# Minibinder replacements against a Petrolisthes methyltransferase domain-containing protein

Target, possibly one domain of the protein: MMCEEAKYKGPSILVEAVTKEVPECRRKEVRVLDVAAGTGLVGVALAQKGFTNLDALEPSECMLELLRSKNLYTNTFHEYVGQGHTNVPQGCYDVVFVVGGMGNNHIPSTGVLEFVRFAKPGGLVMICMRQDEEDYLTKLKEYMNSLEEQQLWKKVKKVL

Starting 64-residue minibinder: NDEDEDVDTLVIRGRNGFIIILIRFGDDPRSIRRQRIIRRLIRAIERGASRAEIEAILAELRAV

Structure prediction before any mutation:
């Protein structure tokens, strides 16, 4: 049995998490950045949930053209999150998320620093990725721990 | 109220073969100051700033 369900579960899991964190009354006013947005499937689902201020960052010109054709995103950025400077405004987003863009030959784990740069005070950064990306996940956790040790954020709570 | 003022939240959850990592930054004055210093640190790293400058910014961050 091939995992056709697994490939589209990531977007729905992310959407559920975002809607849990952002009450319906706030969705028209919060700004959301969809990092590595692909063809914009998460944006479609978020728009259906009442989010209206969606921006996208996608390095593939081909995918970005399809994303733009959906007319759901306000601003789109044809850029790669990595070691370079991006034109994405810093400190402007209530929610920054990535689904499926973390992993082999994609955004390196050091890209977390850029996600932090994009987020507002009080903002939310969300990373959704496959659990079976073990090598990448290990590197990501190590990098995030090093950022915590350097006090980029304080980890005070774990949710049960 | 000393535990509540400076809280960033990190959550890691597994679901249906996926993992979600959530980081919510505080919106209190200390968290805001910390994020401003972090943004300055990031810009300095991108500019190729000296080790001394990076260390000074990290010292500011630890003092928050």
């Amino acid at each position: 049995m091939m995992c056709e369900e697994a490939k589209y579960k990531g977007p729905s899991i992310l959407v559920e998490a975002v809607t849990k964190e952002v009450p319906e009354c706030r969705r028209k006013e919060v700004r959301v950045l969809d990092v590595a947005a692909g063809t914009g499937l998460v944006g479609v689902a978020l728009a259906q949930k009442g989010f209206t201020n969606l921006d996208a960052l996608e390095p593939s010109e081909c995918m970005l053209e399809l994303l733009r054709s959906k007319n759901l995103y306000t601003n789109t950025f044809h850029e790669y999150v990595g070691q370079g400077h991006t034109n994405v405004p810093q400190g402007c987003y209530d929610v920054v998320f990535v689904v499926g863009g973390m992993g082999n030959n994609h955004i390196p784990s050091t890209g977390v620093l850029e996600f932090v740069r994009f987020a507002k005070p009080g903002g939310l950064v969300m990373i959704c990725m496959r659990q079976d990306e073990e090598d990448y996940l290990t590197k990501l956790k190590e990098y995030m721990n090093s950022l915590e040790e350097q006090q980029l954020w304080k980890k005070v709570k774990k949710v049960l | 109220n000393d535990e509540d003022e400076d809280v960033d939240t990190l959550v890691i959850r597994g679901r249906n073969g996926f993992i979600i990592i959530l980081i919510r930054f505080g919106d209190d004055p200390r968290s805001i100051r910390r994020q401003r210093i972090i943004r300055r640190l990031i810009r300095a790293i991108e500019r190729g700033a000296s080790r001394a400058e990076i260390e000074a910014i990290l010292a500011e961050l630890r003092a928050v």

The binder's second strand paired with the target's backbone along Val125, Ile127 and Met129. Its first helix lay against the target's Leu113, Arg117 and Leu152, while its N-terminal loop and first strand followed the stretch from Trp153 onward.

All structures and binding outcomes here were computed, not measured. Each mutant was built on and compared with the reference, the best design so far. Replaced residues are the binder's, and the residues they touch are the target's.

## Ile23→Asp + Gly26→Leu

Ile23 bonded to Val125's backbone and packed against Met144 and Trp153; Gly26 bonded to Gly122's backbone. The mutant was a far poorer predicted binder. No reliable pose emerged, perhaps because Asp put charge in a hydrophobic patch or Leu crowded the loop.

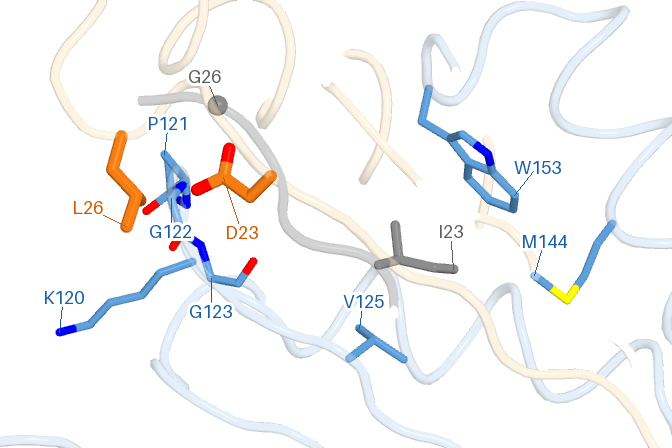
Ile23→Asp + Gly26→Leu overlaid on the reference pose near Gly122, Val125, Met144 and Trp153, with old side chains gray, new ones orange and target residues blue. Here and below, any dashes link polar atoms that lie close in one sampled model; the description keeps to bonds found in a majority of the models.

## Arg24→Glu + Gln35→Arg + Ile42→Val

Arg24 formed a salt bridge with Glu21 and touched Gly122 and Leu124. Gln35 lay on Pro121, and Ile42 on Leu113 and Arg117. Together the replacements were predicted to weaken binding greatly. The complex could not be modelled confidently, leaving the cause unresolved.

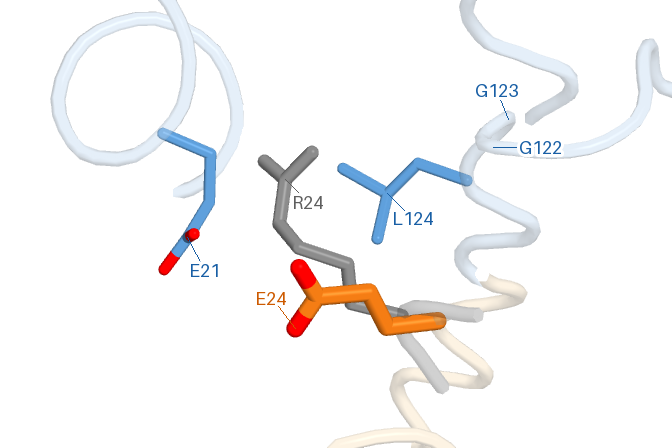
Arg24→Glu beside target Glu21, Gly122 and Leu124.

## Phe18→Arg + Ile32→Leu + Ile42→Val

Phe18 nestled among Lys9, Gly10, Ile13, Cys128, Met129 and Arg130. Ile32 touched Pro121, and Ile42 touched Leu113 and Arg117. Predicted binding weakened sharply. The placement was uncertain; losing the well-packed aromatic ring was one plausible cause.

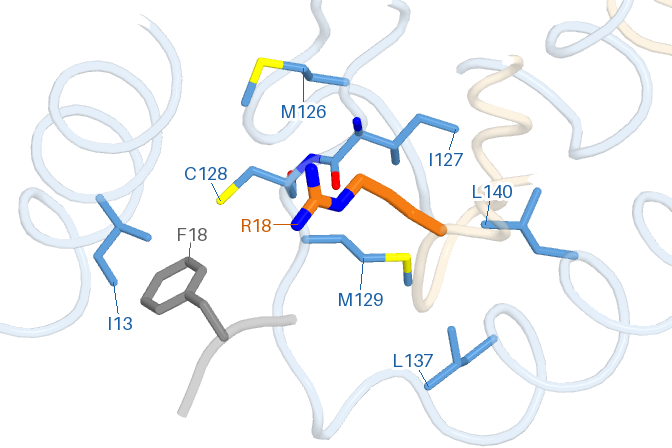
Phe18→Arg overlaid on the reference pose near target Ile13, Cys128 and Met129.

## Leu10→Trp + Ile19→Asp + Arg24→Met

Leu10 touched Lys155, Ile19 lay against Met129, Gln131 and Leu137, and Arg24 paired with Glu21. This was a much poorer predicted binder. It had no dependable pose, and added bulk, a buried charge or the missing salt bridge could each have contributed.

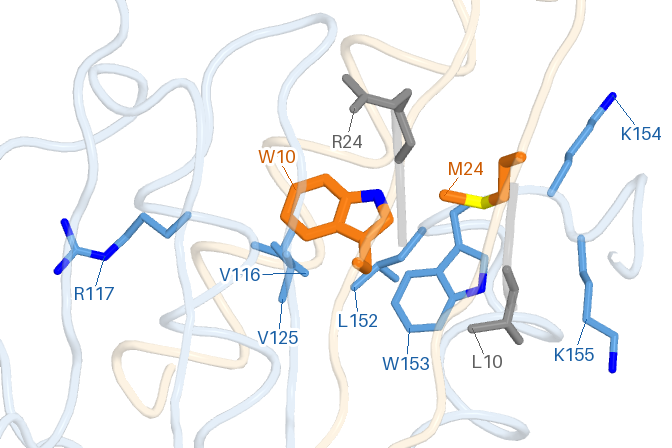
Leu10→Trp + Arg24→Met overlaid on the reference pose, with target Val125, Trp153 and Lys155.

## Val7→Phe + Leu41→Asp

Val7 rested on Val156, while Leu41 only grazed Leu152. The pair was predicted to weaken binding. No clear docking arrangement resulted, though Asp may have unsettled a hydrophobic face of the binder's helix.

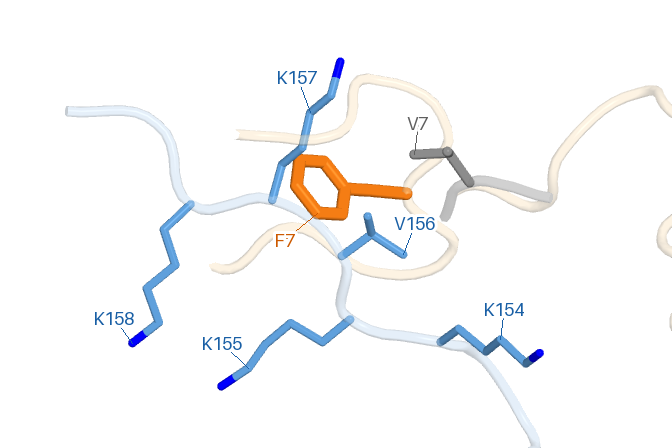
Val7→Phe overlaid on the reference pose along target Lys154 to Lys158.

## Asp8→Pro + Glu46→Gln

Asp8 touched Trp153 and hydrogen-bonded to Lys154's backbone; Glu46 sat near the similarly charged Glu114. The replacements were predicted to strengthen binding greatly, and the mutant became the reference.

Pro8 stayed on Trp153, while Gln46 met His85 and hydrogen-bonded to Glu114. The binder's Asp4 and Val7 also engaged Lys154, and its Phe25 reached Ala119. Relieved repulsion and a stiffer loop may both have helped.

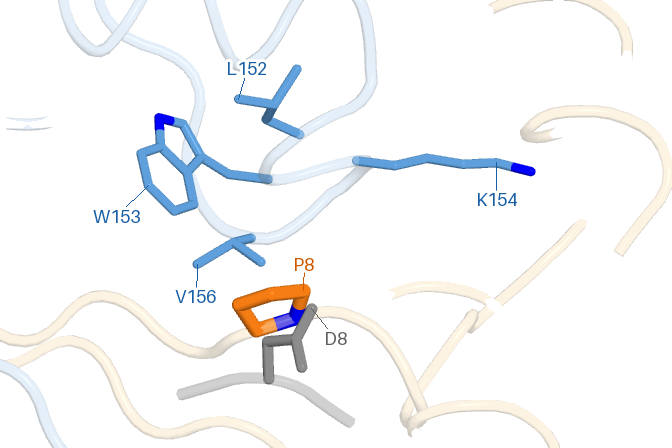
Asp8→Pro beside target Trp153 and Lys154.

## Pro8→Glu + Phe18→Arg

Pro8 lay on Trp153, and Phe18 occupied its pocket by Ile13 and Cys128. The result was a far poorer predicted binder. The binder shifted, neither new residue held a lasting contact, and neighboring contacts with Lys154 and Met144 disappeared. Both sites probably preferred uncharged rings.

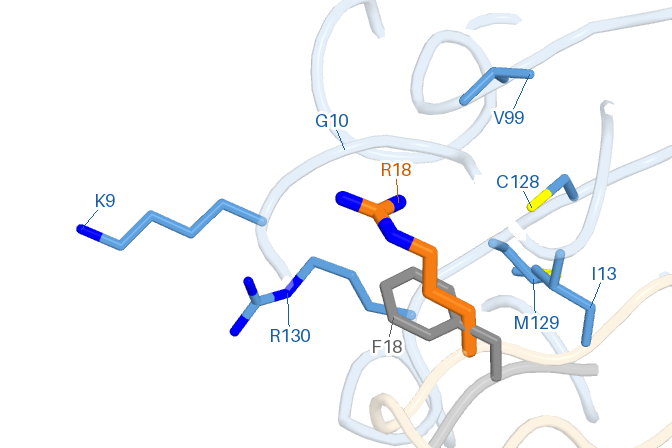
Phe18→Arg among target Lys9, Ile13, Cys128 and Arg130.

## Ile38→Met

Ile38 packed against Leu152. This single replacement was predicted to strengthen binding and was carried forward. Met kept that contact, and the binder's Leu61 also settled onto Leu152. An unfavorable approach to Lys20 vanished, but so did a salt bridge to Lys154 and a hydrogen bond to Ala119. Flexible Met may have eased local packing, although the contacts gave no clear explanation.

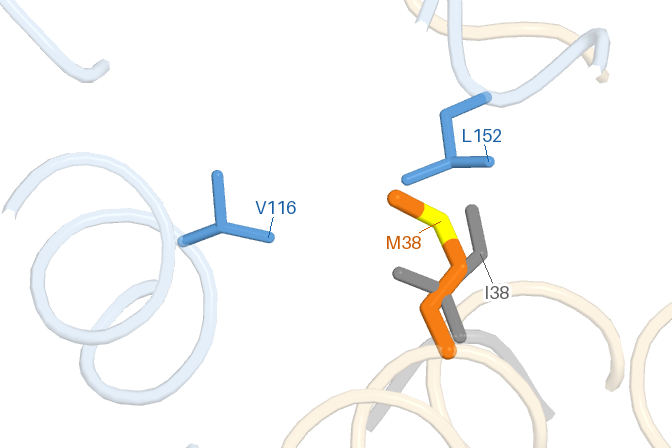
Ile38→Met beside target Val116 and Leu152.

## Asp2→Thr + Ile21→Val + Arg62→Leu

Asp2's backbone bonded to Lys154, Ile21 lay on Leu140 and Met144, and Arg62 brushed Gln151. The combination was predicted to weaken binding substantially. Thr2 had no persistent partner, and Leu62 met Gln150. Val21 kept its backbone bond to Ile127 but lost Leu140, so underfilling that patch may have contributed.

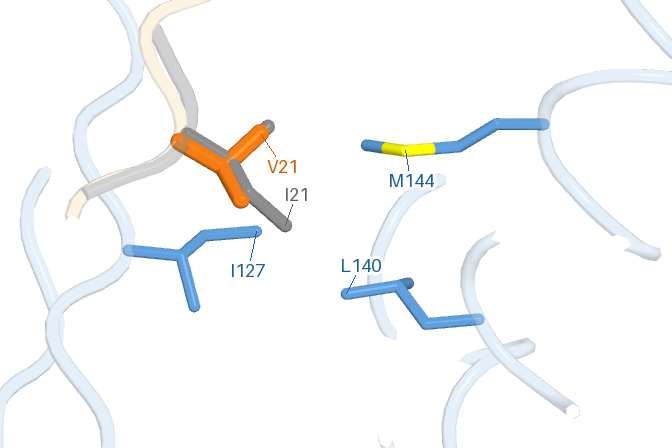
Ile21→Val near target Ile127, Leu140 and Met144.

## Leu22→Ile + Arg24→Glu

Leu22 touched Glu21 and Met126; Arg24 paired with Glu21 and lay on Leu124. Predicted binding was essentially unchanged, and the reference stayed. Ile22 kept Met126, while Glu24 kept Leu124 but faced Glu21's like charge. The binder's Arg13 formed a new salt bridge with Glu21, possibly compensating. Glu24 was therefore tolerable in this setting.

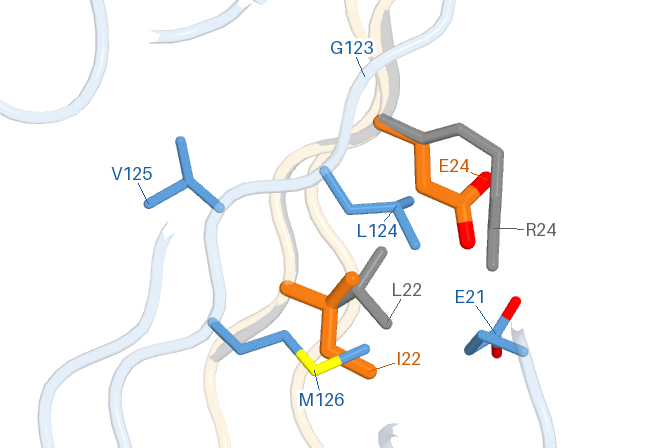
Leu22→Ile + Arg24→Glu near target Glu21, Leu124 and Met126.

## Arg13→Met + Ile19→Phe + Arg62→Phe

Arg13 sat near positively charged Lys158, Ile19 packed against Gln131 and Leu137, and Arg62 skimmed Gln151. The mutant proved a much poorer predicted binder. Its position on the target was unresolved; Phe19 may have been too bulky beside the paired strands.

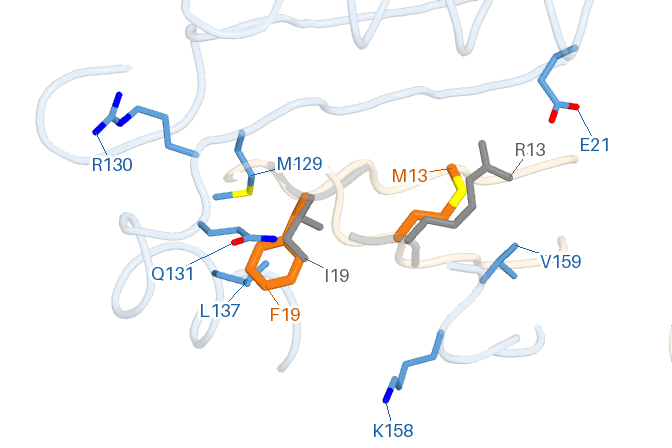
Ile19→Phe + Arg13→Met with target Gln131, Leu137 and Lys158.

## Val7→Thr + Phe18→Arg

Val7 touched Trp153 and Lys154, and Phe18 sat between Ile13 and Arg130. These replacements were predicted to weaken binding. Thr7 preserved both contacts. Arg18 stayed in the pocket but lost Lys9 and Met129 and brought positive charge close to Arg130, making it the likelier cause.

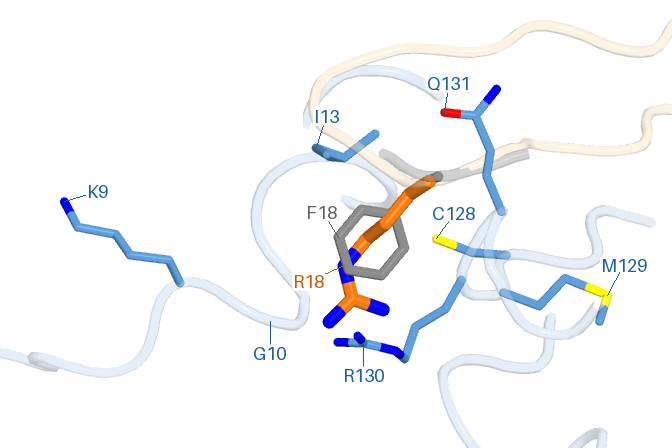
Phe18→Arg near target Lys9, Ile13, Met129 and Arg130.

## Asp27→Asn + Asp28→Asn + Met38→Ile

Asp27 touched Pro121, Asp28 had no regular partner, and Met38 lay on Leu152. This better predicted binder became the reference, with the original Ile38 restored.

Asn27 added Gly122, Asn28 remained free, and Ile38 kept Leu152. Elsewhere, the binder's Glu5 paired with Lys154, Arg39 bonded to Ala119's backbone, and Arg62 met Gln151. Since Met38 alone had been favorable, neutralizing the loop was the likelier benefit, though it was not tested separately.

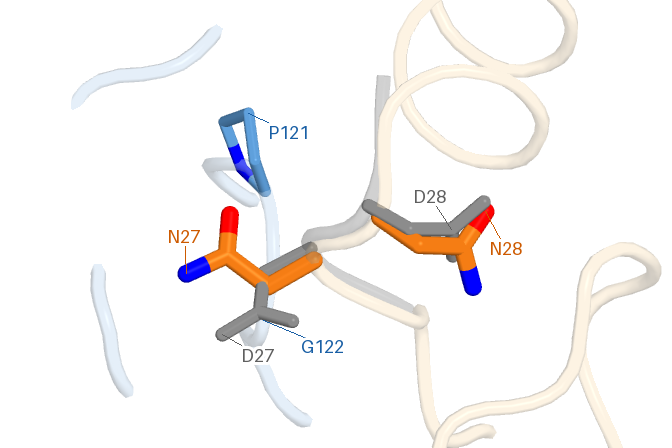
Asp27→Asn + Asp28→Asn beside target Pro121 and Gly122.

## Glu3→Pro + Ile38→Ala

Glu3 made no consistent contact, whereas Ile38 covered Leu152. Predicted binding weakened. Neither new residue held onto the target, and the binder's Leu41 lost Leu152 while its Phe18 lost Ala6. Ala was probably too small for a site that had accommodated Ile and Met.

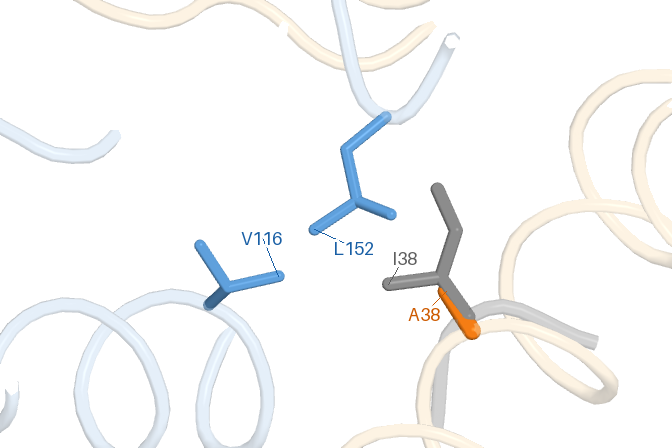
Ile38→Ala near target Val116 and Leu152.

## Arg43→Lys + Ile45→Phe + Leu61→Ile

Arg43 lay on His85, Ile45 on Leu113, and Leu61 on Leu152. Despite their fairly conservative chemistry, the replacements were predicted to weaken binding greatly. Phe45 retained Leu113, but Lys43 merely grazed Gln90, and Ile61 scarcely reached Gln151 and Leu152. The helices apparently fitted less snugly.

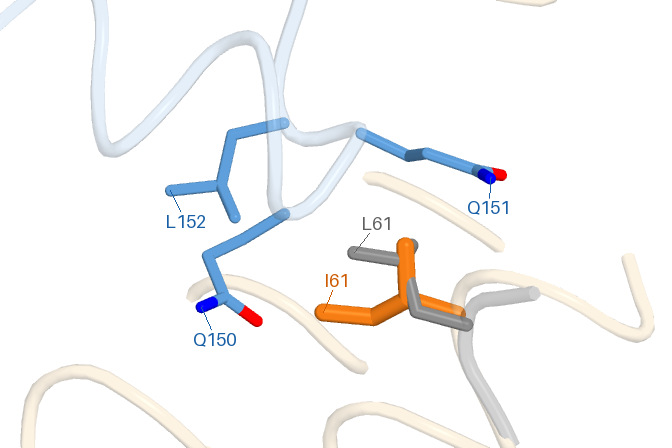
Leu61→Ile near target Gln150, Gln151 and Leu152.

## Gly17→Tyr + Ile32→Gln + Ile45→Glu

Gly17 bonded to Gln131's backbone, Ile32 touched Pro121, and Ile45 touched Leu113. The mutant was a far poorer predicted binder. No trustworthy pose was found. Tyr might have strained the turn, and the polar replacements were probably ill suited to nonpolar partners.

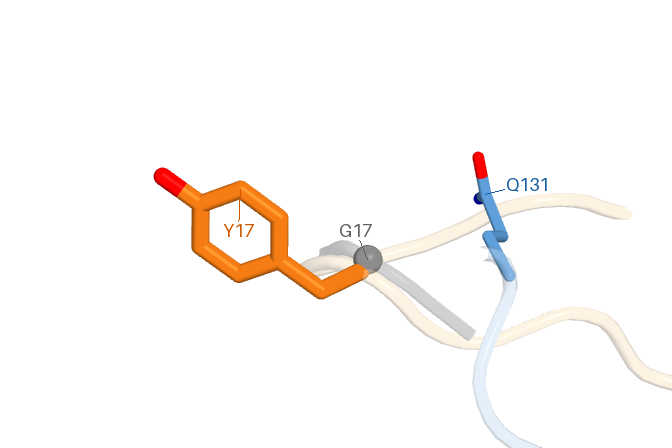
Gly17→Tyr beside target Gln131.

## Final design and the target's preferences

The best design carried Asp8→Pro + Asp27→Asn + Asp28→Asn + Glu46→Gln. It was a far better predicted binder than the start, with a confidently modelled interface.

Final sequence: NDEDEDVPTLVIRGRNGFIIILIRFGNNPRSIRRQRIIRRLIRAIQRGASRAEIEAILAELRAV

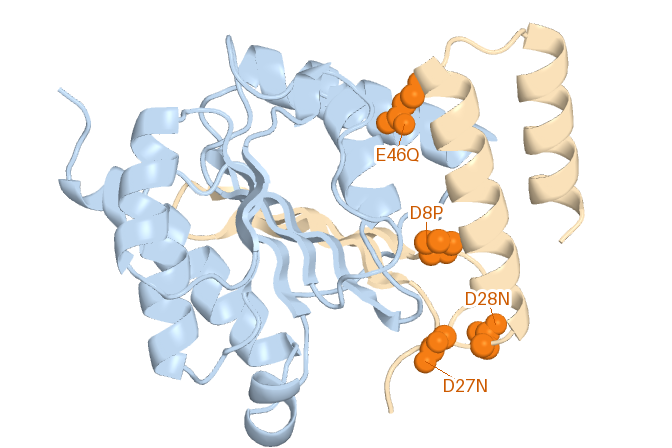
The whole final complex, with the target pale blue, the binder pale orange and side chains differing from the start as orange spheres.

The predictions favored a hydrophobic binder strand paired with the target's backbone. Phe18 filled the pocket by Ile13 and Cys128, while Ile19, Ile21 and Ile23 covered Leu137, Leu140, Met144 and Trp153, with glycines at 17 and 26 flanking the strand. On the helices, they favored Ile or Met at 38 and Leu61 against Leu152, and Ile42 and Ile45 against Leu113. At the edges, they preferred Pro8 on Trp153, neutral Gln46 beside Glu114, and Asn at 27 and 28. A binder arginine near Glu21 recurred, but it did not have to be Arg24.

The predictions disfavored mutants with charge at binder positions 18, 19, 23, 41 or 45, smaller side chains at 21, 38 or 42, or bulky ones at 17, 19 or 26. Because these replacements came in combinations, each preference remained an inference.